Mutating a minibinder against an Opitutae gamma-glutamylcyclotransferase

Target, gamma-glutamylcyclotransferase from an Opitutae bacterium: MEFRGIFSFCHQRVFQCKLFAVSIPYFAYGSNMHLEQMARRCPGARLLHLVAKRGWRFIINERGYVTAVDDPSARTLGCLWELSEEHWEALDRYEGVSAGFYYRVNCQVIRLDSGDSLDAIAYRASSEIPGTPTIEYADTVFDGARQIGLPEEYLLAIEAWRNGPLPS

Starting binder, 70 residues: MTENEKLAILYRRQATGLLDHWEREGTGKEIQPLLREVLDLLDTTPDDDDAVIAIVGAKIQKAVRAMNFN

Backbone model:
């Protein structure tokens, strides 16, 4: 909300501060890559960039859902979303943060188109024990990855884990 | 504290959070009663009962599979 009376002299600075104070984007690497799902969960969220997180290995955990584990030889691909505070609150609910299923993690990601590094926030699960997804969930992740245009070699990797047990 | 007592605390937190999610969504007609049963079991039986902890864990796992996490 712009202050018209008190801050008329600082109107330009308020505009610059709002532009400069861009919120940290959300790194989605699982089912929230799916455009229709994300439009339902976070109406008005904006897709920014395709990105990679070096040092994270994509797994399905024992609960049947995506997380990442530390692995210096791996990378996990996905996208950045621009979110409002209301969107962040909604995602925390969808990810079961208060129930301890997922937690927010600060991380740095690299844009696929430029190589530029960006700060992001992602979700990681409280359980890293490997497991198997439902077919429906696996399809949502794969379809989302394809919709946003992740590289073909990465799509093949995702397809491989959905067709068989993931490595322990 | 025993491992079952630790699990009971964890399971109560999970069931409470999942139930709150589904009540806010106004959906999950089959999941909400399951989660209420979990909380009833935890309220009415000893926390260190292996059979009850296993039953509660299985019911929570079923409710979790109905989520679309991450």

The target site combined aromatic residues (Tyr65, Tyr94, Phe101, Tyr102) with charged ones (Arg63, Arg93, Glu95) and accessible backbone. The binder met it with helix 1, helix 3 and its C-terminal loop. All structures and binding outcomes here were computed, not measured. Each variant was made from the current lead, initially the starting binder, and compared with it.

Asn68Gly, in the binder's C-terminal loop, ranked far lower. Asn68 had made a backbone hydrogen bond to target Arg41, and the variant could not be placed with confidence. Glycine retains those backbone groups, so its extra flexibility may have unsettled the loop.

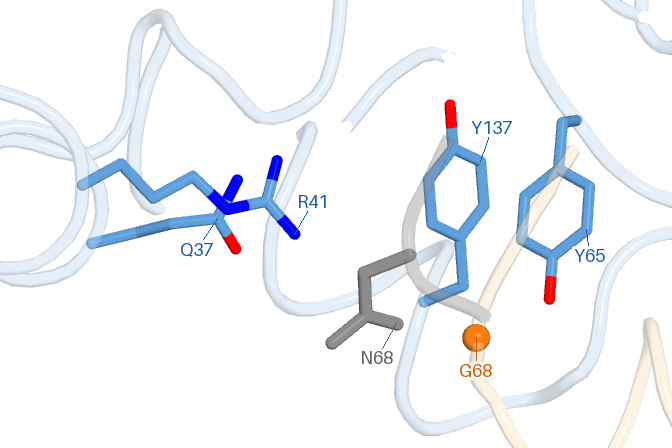
Asn68Gly overlaid on the lead's pose near Gln37, Arg41, Tyr65 and Tyr137, with the old side chain gray, the new one orange and target residues blue. Here and below, any dashes link polar atoms that lie close in one sampled model; the text goes by what most predictions agree on, which may be fewer bonds.

Trp22Phe, in helix 1, was predicted to improve binding and became the current lead. Neither ring held a steady contact with the target. Elsewhere, binder Asn68 gained a hydrogen bond to target Gln37, while binder Phe69 stopped packing against target Tyr94. The benefit was presumably indirect, perhaps through the binder's own packing.

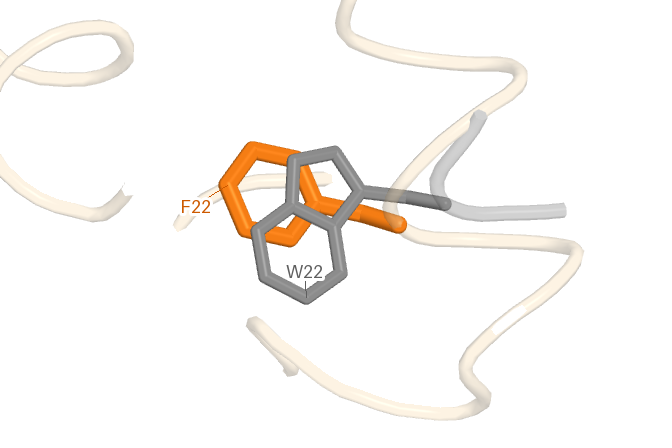
Trp22Phe, with no target residue near enough to draw.

Gln14Asn, also in helix 1, gave a large predicted loss. The shorter amide still lay against target Phe101 and added a hydrogen bond to the backbone of Ala99, but binder Asn68 lost its bond to Gln37. These changes did not clearly explain so large a drop.

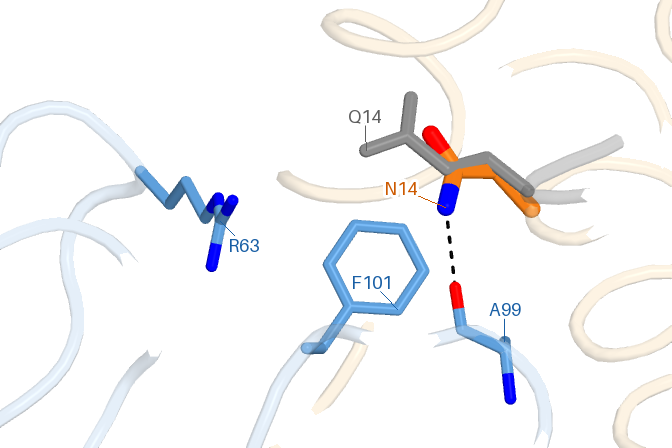
Gln14Asn with target Arg63, Ala99 and Phe101.

Phe69Leu, in the terminal loop, was predicted to impair binding severely. Phe69 had nestled among target Tyr65, Glu95, Phe101 and Tyr102, with its backbone hydrogen-bonded to Ser31 and Tyr137. With leucine, no reliable complex emerged. This aromatic pocket probably needed a broad, flat ring as well as hydrophobicity.

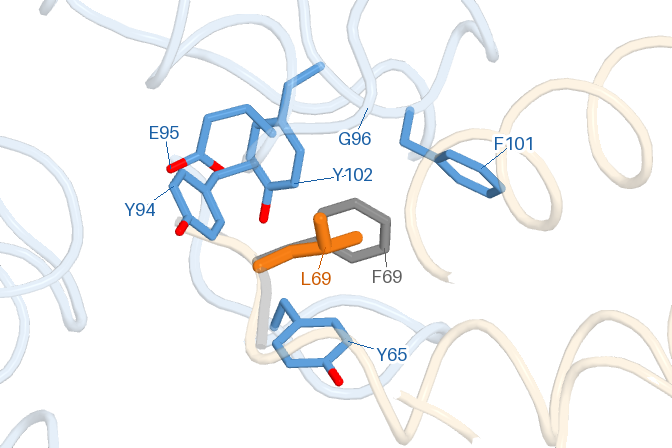
Phe69Leu with target Tyr65, Tyr94, Glu95, Phe101 and Tyr102.

Arg13Glu in helix 1, Arg65Phe in helix 3 and Phe69Leu together ranked much lower, with an uncertain pose. In the lead, Arg13 had hydrogen-bonded to the target backbone at Ser98 and rested on Ala99, while Arg65 had bonded to the backbone at Arg63 and Thr132. Neither replacement side chain could donate such bonds, but Phe69Leu had already caused a similar drop alone.

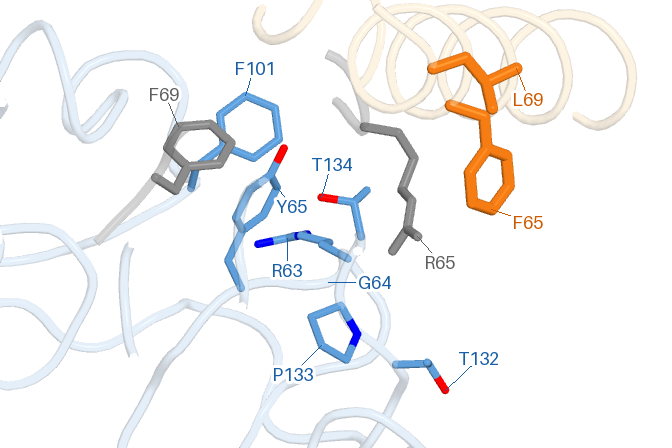
Phe69Leu and Arg65Phe overlaid on the lead's pose near target Arg63, Tyr65, Phe101 and Thr132.

Combining Arg13Tyr, Val64Thr in helix 3 and Met67Asn in the terminal loop brought a steep predicted loss. The binding position became uncertain. Besides replacing Arg13, the variant put polar groups where Val64 had packed against target Arg63 and Phe101, and Met67 against target Tyr65. Weaker nonpolar packing was a plausible cause, though no mutation could be singled out.

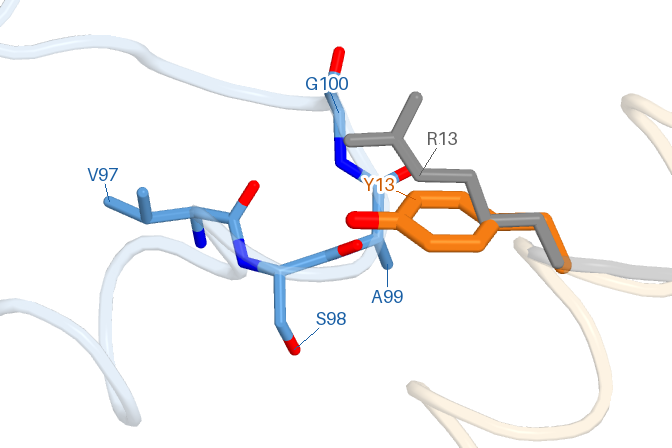
Arg13Tyr overlaid on the lead's pose near target Val97, Ser98, Ala99 and Gly100.

His21Phe, in helix 1, ranked higher and was carried forward. Histidine had packed against target Tyr94, and phenylalanine reached both Tyr94 and Arg93. The larger, less polar ring likely made a better cover for the tyrosine and the long arginine side chain.

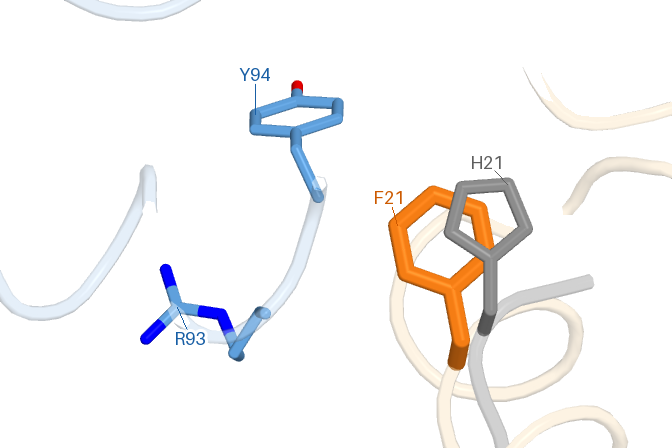
His21Phe with target Arg93 and Tyr94.

A variant with Glu25His in helix 1 and Met67Pro and Asn70Arg in the terminal loop ranked far lower. Glu25 had hydrogen-bonded to target Tyr94, and the Met67 backbone to Tyr65. Asn70 had bonded to target Tyr29, Ser31, Val66 and Glu95 and packed against Tyr102. The variant bound differently in the model: His25 bonded to target Glu36, while Pro67 and Arg70 only grazed Ala45 and Ala39. Proline's restricted backbone or arginine's bulk could have dislodged the loop, but the effects were not separated.

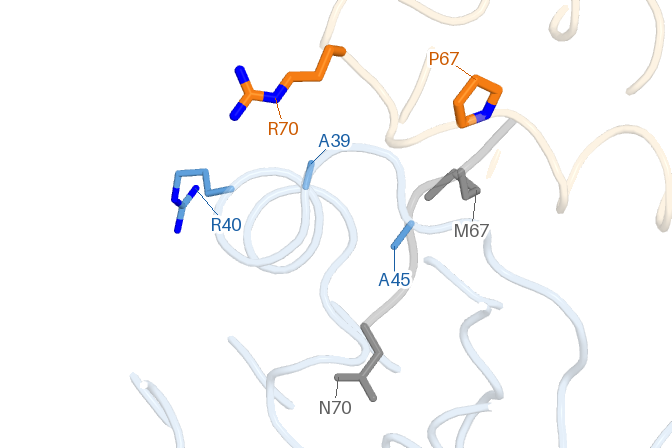
Asn70Arg and Met67Pro near target Ala39, Arg40 and Ala45, with the earlier binder overlaid on the variant's pose.

Gln14Asn, retried on the lead carrying Phe21, left the ranking about unchanged and was not kept. Asparagine again touched target Phe101 and bonded to the Ala99 backbone, and binder Arg13 gained a bond to the backbone of target Val97. The earlier penalty therefore did not appear to be intrinsic to asparagine.

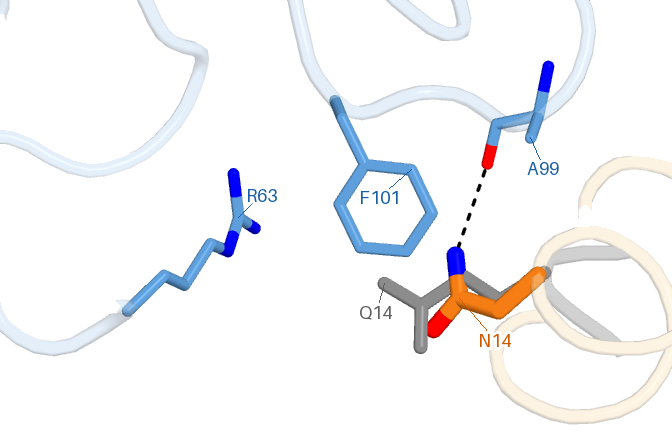
Gln14Asn beside target Arg63, Ala99 and Phe101.

Arg65Tyr, in helix 3, made little predicted difference, so arginine stayed. The side-chain hydrogen bond to the backbone of target Thr132 gave way to packing against Thr134, while the backbone bond to target Tyr65 persisted. One contact may have compensated for the other.

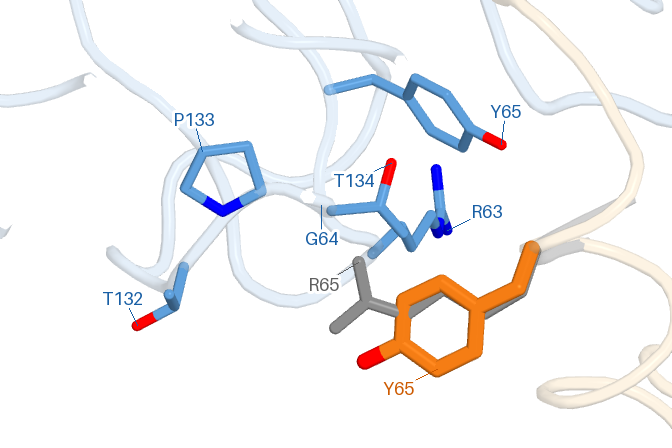
Arg65Tyr with target Arg63, Tyr65, Thr132 and Thr134.

Arg24Thr in helix 1, with Gln61Met and Arg65Lys in helix 3, produced a predicted gain and became the current lead. Arg24 had lain against target Arg93, pairing two positive charges, whereas threonine made no steady contact. Gln61 had only brushed target Glu62 and Arg63, but methionine packed against Arg63. Lys65 also packed there and bonded to the Arg63 backbone, leaving Thr132. Binder Glu25 lost its hydrogen bond to Tyr94. Less repulsion and better packing could both have helped, though the credit belonged to the set.

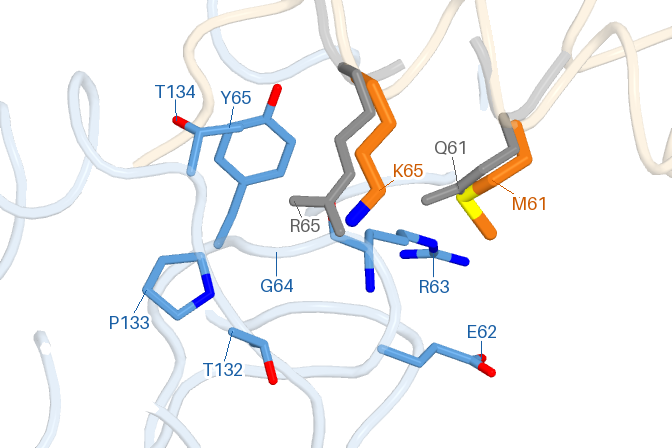
Arg65Lys and Gln61Met with target Glu62, Arg63, Tyr65 and Thr132.

Leu18Val, in helix 1, was predicted to impair binding sharply. Valine still touched target Phe101, as leucine had, and binder Asn70 gained a backbone bond to Tyr137. The contacts did not account for the loss, but a shorter, beta-branched side chain might fill the space less well and favor the helix less.

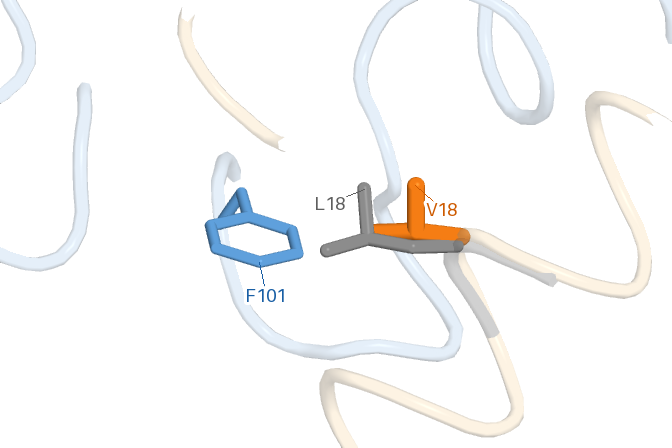
Leu18Val with target Phe101.

On the lead with Thr24, Met61 and Lys65, Gln14Asn ranked about level and was set aside. It retained the contact with target Phe101 and again bonded to the Ala99 backbone, while binder Val64 gained packing against target Tyr65. The added contacts brought no evident advantage.

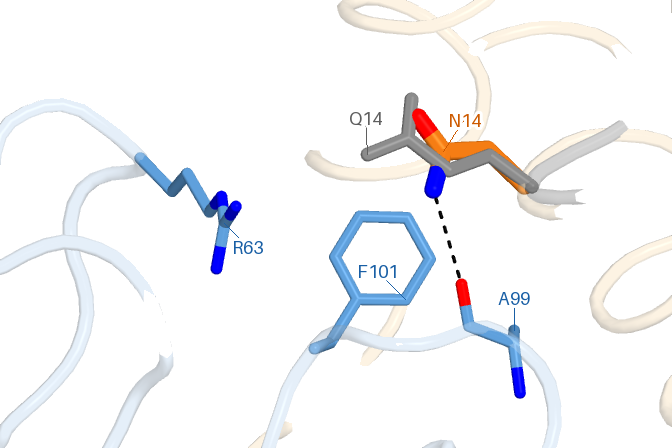
Gln14Asn near target Arg63, Ala99 and Phe101.

Leu18Val, Phe21Val and Phe69Ala together gave a large predicted loss, and the model found no dependable pose. The mutations shrank the side chains facing target Phe101, the Arg93 and Tyr94 patch, and the aromatic pocket, respectively. Much nonpolar packing was probably lost, although Leu18Val had been costly even alone.

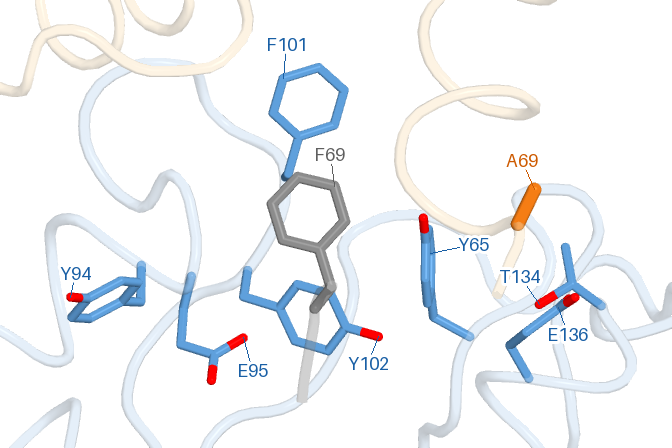
Phe69Ala overlaid on the lead's pose near target Tyr65, Tyr94, Glu95, Phe101 and Tyr102.

With Gln14Asn and Thr24His in helix 1 and Pro33Ala in helix 2, the ranking held roughly steady, and the lead was retained. Asn14 repeated its contacts with target Ala99 and Phe101, and His24 reached Arg93, which threonine had not steadily touched. Binder position 33 had no lasting target contact with either residue.

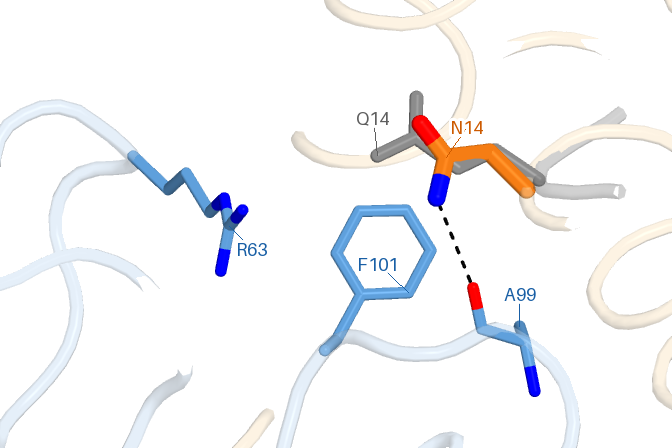
Gln14Asn alongside target Arg63, Ala99 and Phe101.

Thr24His alone was predicted to be about neutral and was not adopted. Histidine again packed against target Arg93. Since threonine did as well without that contact, this position seemed to contribute little through packing.

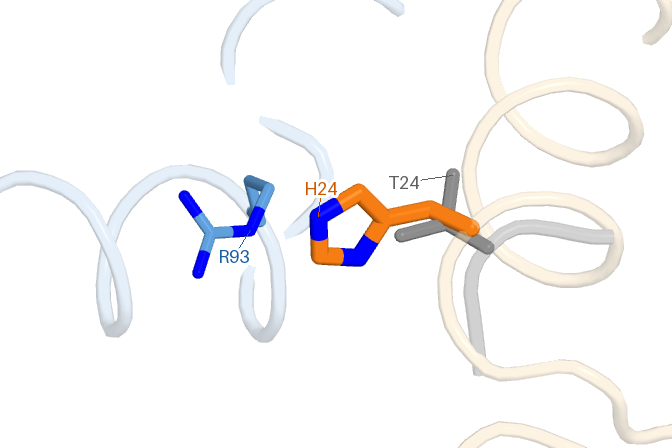
Thr24His with target Arg93.

Asp20Glu in helix 1, Thr24His and Asp47Ser in a loop ranked alongside the current lead without replacing it. Binder positions 20 and 47 had no steady target contact before or after. His24 lay against target Arg93, and binder Glu25 regained its hydrogen bond to Tyr94, with no apparent net benefit.

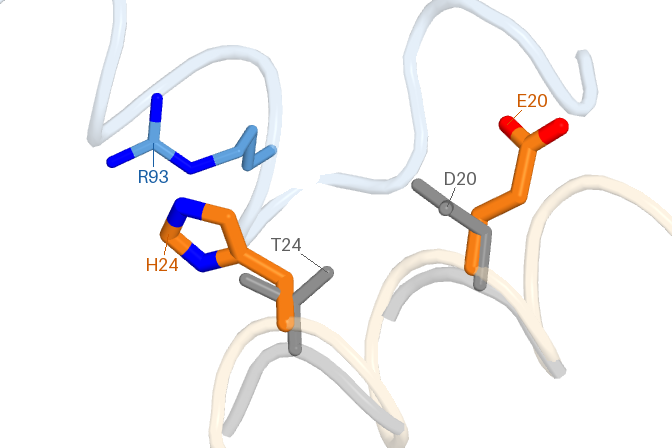
Thr24His and Asp20Glu with target Arg93.

Leu18Asn ranked far lower. Leucine's packing against target Phe101 was lost along with any well-defined pose. A polar amide likely suited that ring poorly. Like valine, asparagine is also a weaker helix former than leucine, so both substitutions may have disturbed helix 1.

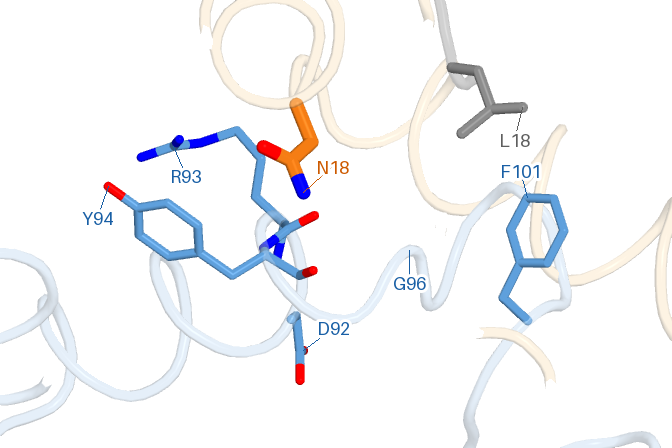
Leu18Asn overlaid on the lead's pose near target Arg93, Tyr94, Gly96 and Phe101.

The best design carried His21Phe, Trp22Phe, Arg24Thr, Gln61Met and Arg65Lys. It ranked far higher than the starting binder and had a confidently predicted interface, in which binder Glu25 formed a salt bridge with target Arg93.

Final binder: MTENEKLAILYRRQATGLLDFFETEGTGKEIQPLLREVLDLLDTTPDDDDAVIAIVGAKIMKAVKAMNFN

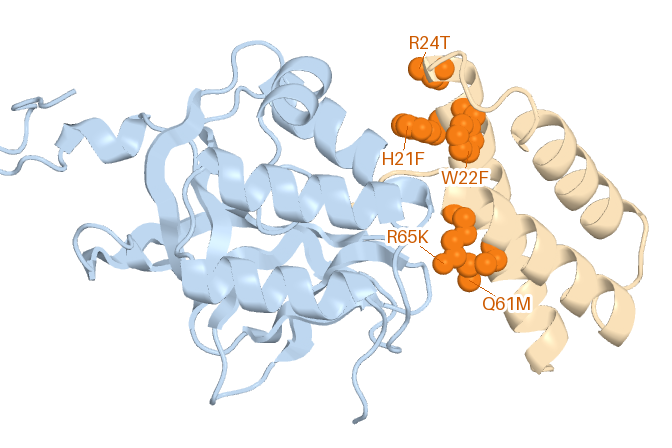
The final complex, with the target pale blue, the binder pale orange and side chains that differ from the start as orange spheres.

For this target, the predictions favored a binder loop that placed Phe69 among target Tyr65, Glu95, Phe101 and Tyr102, supported by Asn68 and the hydrogen bonds of Asn70. On helix 1, they favored leucine at 18 against target Phe101, phenylalanine at 21 against Arg93 and Tyr94, and phenylalanine at 22 without direct contact. Methionine at 61 and lysine at 65 against target Arg63 were favored together with an uncharged residue at 24, where threonine and histidine were comparable. Position 65 also tolerated tyrosine in place of arginine, and asparagine at 14 was usually neutral but never a gain.

The predictions argued against glycine at 68 and against smaller side chains at 18 or 69. Arg13, Glu25, Val64, Met67 and Asn70 were changed only in combinations that ranked far lower, so keeping them would be prudent, though their individual importance remained untested.